Client: My target is an HTH merR-type domain-containing protein from Polyangiaceae: MYYAGNATKITGLSYRQLDNVVRNRLLQPSRGAAHGRGTVRGFSERDLIALRLVKELLDAGHRLSPFMHMIRYVQHGRGLPPLDQLDGKVLVSNGREAHVVDGAKMNLSGTLQTRRMLHVVDLGAAAGHVHHRIQQVARKPK

My starting binder is a nanobody: DVQLQASGGGSVQAGGSLRLSCVASQNIEDLYYLGWYRQVPGSQRERVALIAFDKTRYAGSVEGRFTISRDNAKNSIYLQMNNLKPEDSAVYYCRAYGERIYWGQGTQVTVSS

Modelled complex:
């Protein structure tokens, strides 16, 4: 479980960006105490990977609303492989559903016949970045 | 930009052992995934071993016989290959993934029956 201070360090989001994402209900922390007024809220590792994707989208100048299905899939999707098995995996979405596929086996010919725009995201890179930053934050406890 | 230098290949009799080494030009602690791949002429490269999130994974054909490891102080990645079989003969490549994918040059492994 990771709190907002470490979440910004791990994902690269500013505090303002993270606060905007949470306040506007674009992403909710998956872990938190049920006590009181939600004063103890934490991000899971999957939440951090989703937030890393948010960081990358914002850096590229994208609005987030077209990508919310993918962001939710990274947080909570039942078909997501174990996080240490994401090297070489991409997330493909048509705006209504998302699938994790082996990037080396992706068939663009079949994809082009859908008549819809597809979003493709390198899950392995995002997961690798988050894990690397988690290790760095753990080495600096103070 | 990361440079990878692979070495340790050679000829060996079936049942023998070899140790491959791959030296990186920068700190491998900054790399997300470290692995070894192999290629037989006319085929695509296949992943043989991977270090991801401090866990190791192996192709089924080499599990129990090959061991991938790292030495961060030496910026090195190793593949210990035991009980070698003729079907293990290939060019072996080290690979690192960080900001980009980096490949080493190949080192030939030849296993005689």
């Amino acid at each position: 479980m990771y709190y907002a201070g470490n979440a910004t360090k791990i994902t690269g989001l500013s505090y303002r960006q993270l606060d905007n994402v949470v306040r506007n209900r674009l992403l909710q922390p998956s872990r938190g105490a049920a006590h009181g007024r939600g004063t103890v809220r934490g991000f899971s590792e999957r939440d951090l990977i989703a937030l890393r994707l948010v960081k990358e989208l914002l850096d590229a100048g994208h609005r987030l609303s077209p990508f919310m299905h993918m962001i939710r899939y990274v947080q909570h999707g039942r078909g997501l492989p174990p996080l240490d098995q994401l090297d070489g995996k991409v997330l493909v979405s048509n705006g209504r559903e998302a699938h994790v596929v082996d990037g080396a086996k992706m068939n663009l010919s079949g994809t082009l016949q859908t008549r819809r725009m597809l979003h493709v995201v390198d899950l392995g890179a995002a997961a690798g970045h988050v894990h690397h930053r988690i290790q760095q934050v753990a080495r600096k406890p103070k | 930009d990361v440079q990878l230098q692979a070495s340790g290949g050679g000829s060996v009799q079936a049942g023998g052992s070899l140790r491959l080494s791959c030296v990186a030009s920068q700190n491998i602690e900054d790399l997300y995934y470290l692995g070894w791949y192999r290629q037989v002429p006319g085929s695509q490269r296949e992943r043989v071993a991977l270090i991801a999130f401090d866990k190791t994974r192996y192709a089924g054909s080499v599990e129990g016989r090959f061991t991938i490891s790292r030495d961060n102080a030496k910026n090195s990645i190793y593949l210990q290959m035991n009980n070698l079989k003729p079907e293990d003969s290939a060019v072996y490549y080290c690979r690192a993934y960080g900001e980009r994918i980096y490949w080493g040059q190949g080192t030939q492994v030849t296993v005689s029956s």

Where do they meet?

Consultant: The binder's CDR1 lies against a target helix carrying G128, H129, H132 and R139, while binder arginines and a lysine pair with D84 and D87 on a target loop. All structures and binding changes here are computed, not measured.

Client: What about Y32->F + Y97->D? In CDR1, Y32 rests on target G128, H129 and H132 and hydrogen-bonds to H129. In CDR3, Y97 hydrogen-bonds to target D122.

Consultant: This variant is predicted to be strongly deleterious. No reliable pose emerges. Aspartate may repel target D122, but the lost Y32 hydroxyl could also matter.

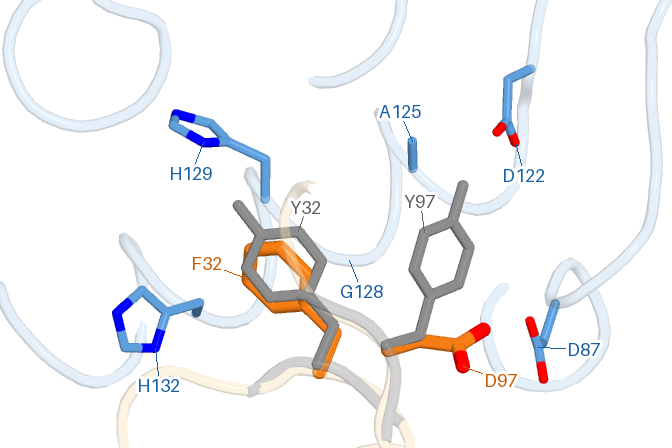
Y32->F + Y97->D is overlaid on the earlier pose, with old side chains gray, new ones orange and target residues, including D122 and H129, blue. Only one of the repeated predictions is pictured each time, with dashes for its possible hydrogen bonds; a bond that most other predictions lack is treated as absent in the text.

Client: And Y32->T + L50->Q? Y32 sits on that helix, and L50 in CDR2 only grazes target D87.

Consultant: The pair is predicted to strengthen binding greatly and becomes the baseline. T32 packs against target G128 and hydrogen-bonds to H131, Q50 bonds to target D87, and binder D30 gains backbone bonds to the helix. A smaller residue may seat CDR1 better, and an amide suits aspartate, though neither mutation is isolated.

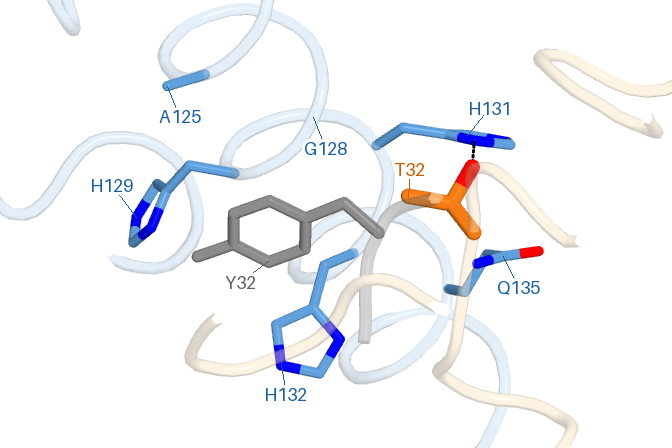
Y32->T is shown with target G128, H131 and H132.

Client: What does D30->E do? In CDR1, D30 makes backbone bonds to target H132 and Q135, touches Q136 and forms a salt bridge with R139.

Consultant: It is predicted to be neutral, so the baseline stands. E30 keeps those contacts and adds a hydrogen bond to target Q136, suggesting that either acid fits.

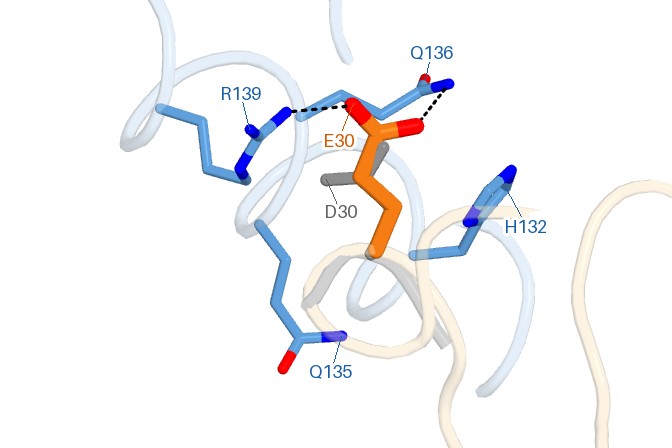
D30->E appears beside target H132, Q135, Q136 and R139.

Client: And G98->N in CDR3, where the glycine just brushes target H132?

Consultant: That is expected to be a much weaker binder. N98 finds no lasting partner, and binder D30 and L31 lose backbone bonds to target Q135. In this setting, the added side chain may disturb CDR1.

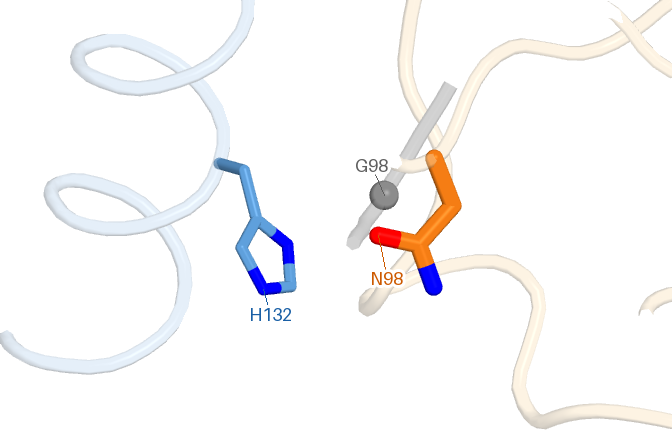
G98->N is shown near target H132.

Client: How about E29->D + D54->H? Binder E29 leans on target R139, and D54 in CDR2 skims target H131.

Consultant: Together they are predicted to weaken binding. D29 still meets target R139, while H54 has no stable contact. These small differences leave the cause unclear.

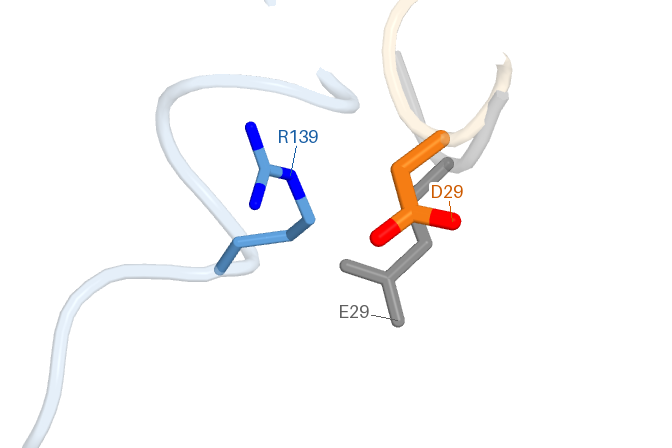
E29->D is drawn with target R139.

Client: What of F53->V + Y97->W? In CDR2, F53 nestles among target E45, L83, D84, A127 and H131. Binder Y97 now touches target G128 and bonds to the backbone of A125.

Consultant: A much weaker binder is expected, with no dependable pose. Valine may underfill the space around position 53, or tryptophan may crowd the helix.

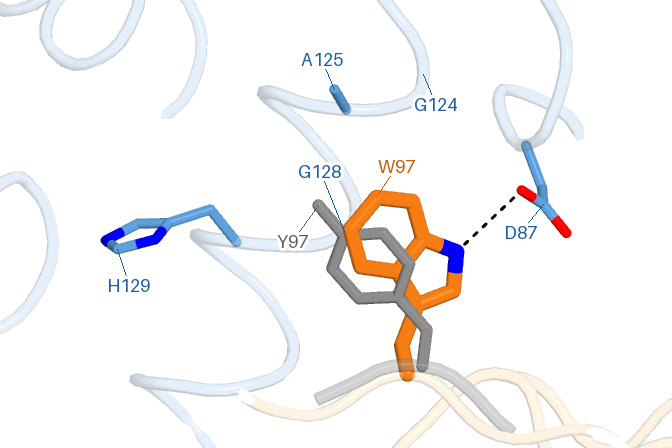
Y97->W appears with target G124, A125 and G128.

Client: Then D30->E + Y97->Q, changing the acid at target R139 and the ring at target A125 and G128?

Consultant: This is predicted to weaken binding sharply, and the binder cannot be placed with confidence. Since D30->E alone looks neutral, glutamine is the likelier cause, perhaps because it cannot replace the ring's packing.

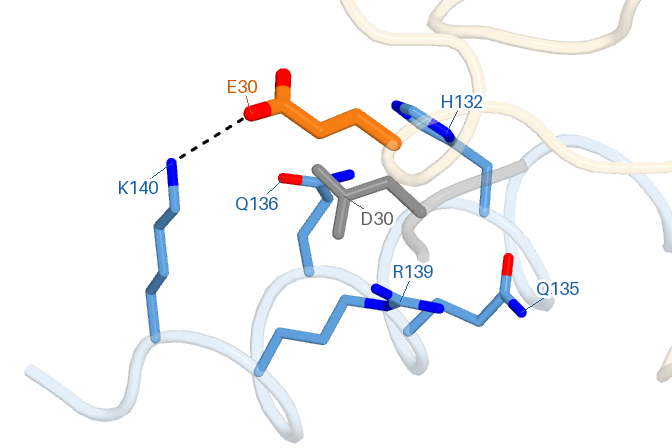
D30->E is shown by target H132, Q136 and R139.

Client: And Y33->H? This CDR1 tyrosine lies against target D87, G124 and G128, hydrogen-bonding to both glycine backbones.

Consultant: The mutation is predicted to be highly deleterious. No convincing pose remains. Glycines leave the helix backbone exposed, and histidine is probably too short to reach it as tyrosine does.

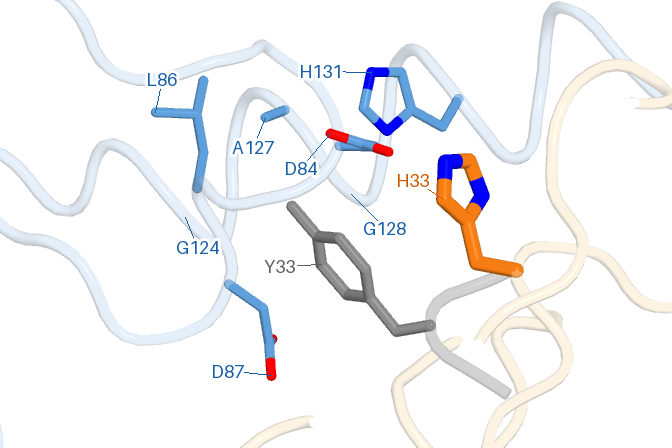
Y33->H is drawn among target D87, G124 and G128.

Client: What about N27->Y + E29->T in CDR1? N27 hardly reaches target R139, while E29 rests against it.

Consultant: Binding is predicted to weaken. Y27 holds no contact, T29 only grazes target Q135 and R139, and binder D30 and F53 lose some contacts. Changes at this edge may shift the wider interface.

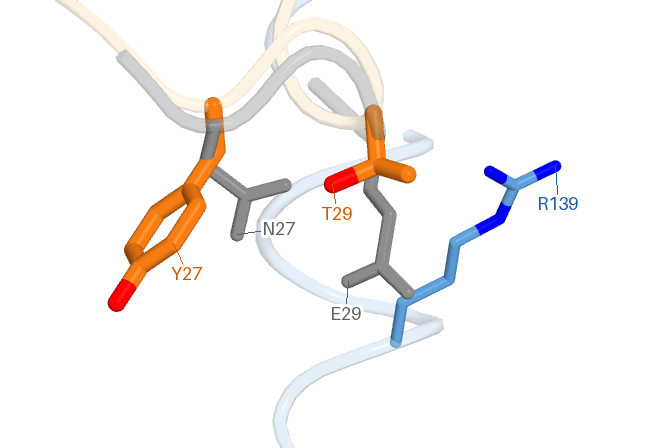
N27->Y + E29->T appears near target R139.

Client: And Y33->K + Q50->V + A52->K? Binder Y33 covers the helix glycines, Q50 bonds to target D87, and A52 in CDR2 touches target D84.

Consultant: The combination is predicted to be severely deleterious, leaving no trustworthy pose. Losing Y33 may be enough to explain it, even with lysines placed near an acidic loop.

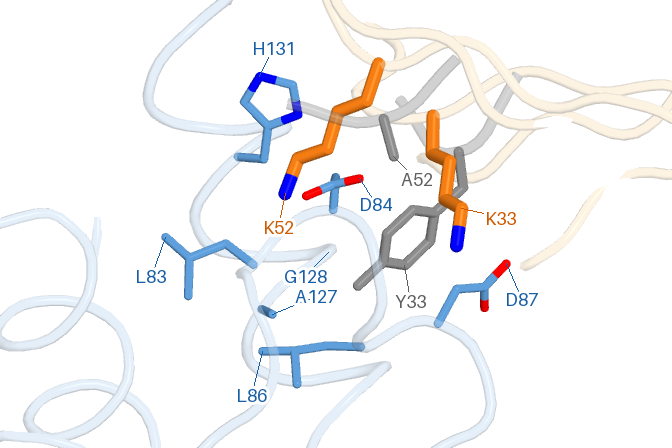
Y33->K + A52->K is overlaid on the earlier pose near target D84, D87 and G128.

Client: What happens with Y97->K alone, replacing the tyrosine at target A125 and G128?

Consultant: It is expected to be a weaker binder. K97 forms a salt bridge with target D122, but binder E29 and D30 lose helix contacts. The new charge pair apparently does not repay what is lost.

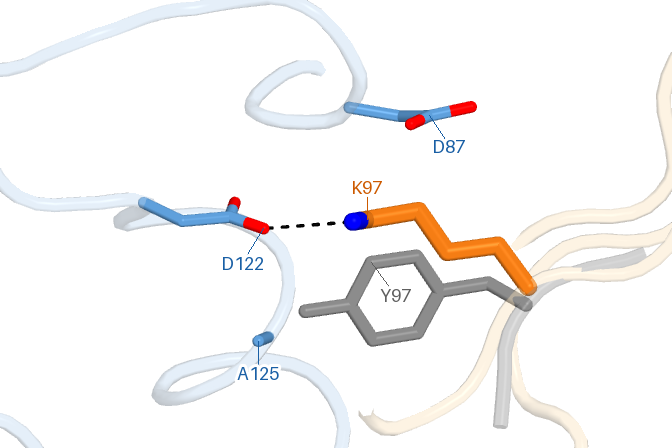
Y97->K is shown near target D87, D122 and A125, with the old binder overlaid on the new pose.

Client: How about D30->T + F53->Y + R57->L? Binder D30 pairs with target R139, F53 sits between the target's loop and helix, and R57 in CDR2 touches target Q85.

Consultant: The predicted effect is neutral, and the baseline is unchanged. T30 loses the salt bridge but adds a bond to target H132, Y53 bonds to target E45, and L57 makes little contact. Gains and losses may cancel.

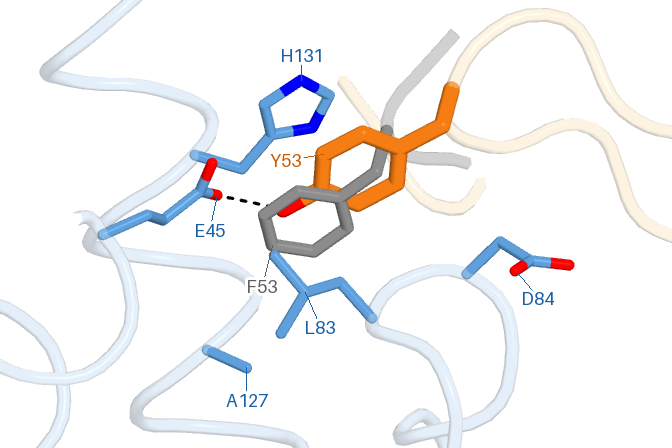
F53->Y is drawn with target E45, L83, D84 and H131.

Client: And D30->E + Y97->R + G98->N? Binder D30 spans target H132 to R139, Y97 meets target A125 and G128, and G98 brushes target H132.

Consultant: This variant is predicted to be beneficial and becomes the baseline. R97 bridges target D87 and D122 while packing against G124 and A125. N98 hydrogen-bonds to target H132, and E30 retains the salt bridge. Arginine's broad charged group may link the acids and position CDR3 so that N98, deleterious alone, now fits. The credit belongs to the combination.

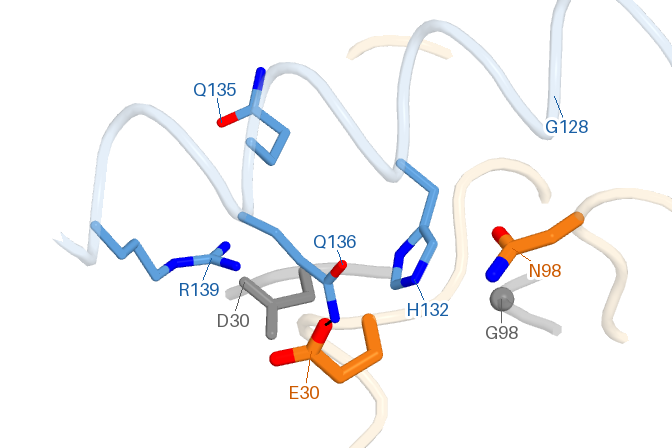
D30->E + G98->N appears with target H132, Q136 and R139.

Client: What about R97->L, at the arginine linking target D87 and D122?

Consultant: It is predicted to weaken binding greatly, and no credible pose results. Leucine cannot pair with either acid, which suggests that this baseline depends on those salt bridges.

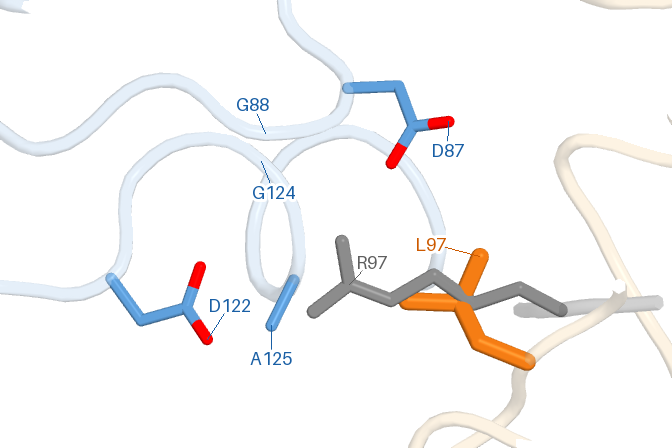
R97->L is shown near target D87 and D122.

Client: And L31->F? This CDR1 leucine has no persistent target contact in the baseline.

Consultant: A stronger binder is expected, so the mutation is kept. F31 also lacks a steady contact. Elsewhere, framework R47 gains a bond to the backbone of target D87, and binder K55 loses its salt bridge to target D84. The ring might support the loop's shape, but the contacts do not explain the gain.

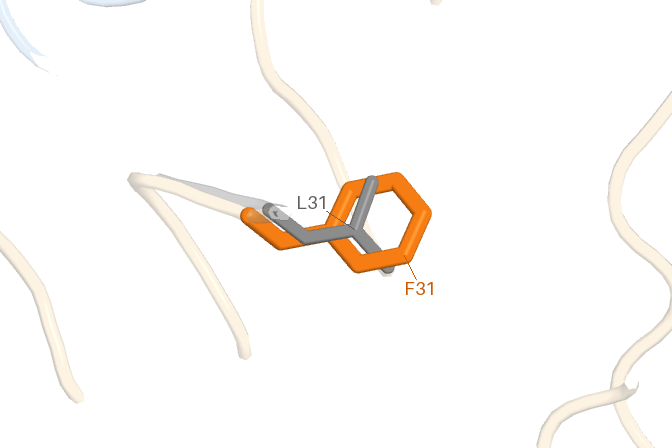
L31->F is shown with no target residue close enough to draw.

Client: Which design comes out best overall?

Consultant: The one carrying D30->E + L31->F + Y32->T + L50->Q + Y97->R + G98->N has a confidently modelled interface and is expected to be a much stronger binder than the start: DVQLQASGGGSVQAGGSLRLSCVASQNIEEFTYLGWYRQVPGSQRERVAQIAFDKTRYAGSVEGRFTISRDNAKNSIYLQMNNLKPEDSAVYYCRARNERIYWGQGTQVTVSS

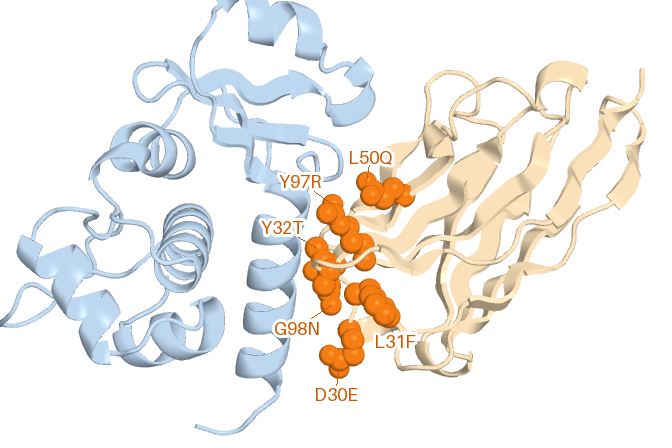
The final complex shows the target in pale blue and the binder in pale orange, with mutated side chains as orange spheres.

Client: So what does this target want from a binder?

Consultant: The predictions favor positive charges and hydrogen-bond donors at its acids: binder R47, Q50 and R95 at target D87, R57 at target D84, and R97 between target D87 and D122. Along the helix, they favor tyrosine at binder position 33, a small polar residue at 32, an aromatic ring at 53, and an acid at 30, where threonine may also serve. Phenylalanine at 31 seems to help indirectly.

They argue against replacing Y33, putting lysine or leucine at 97, or adding N98 by itself. Keep E30, R97 and N98 together, since their predicted benefit appears as a set.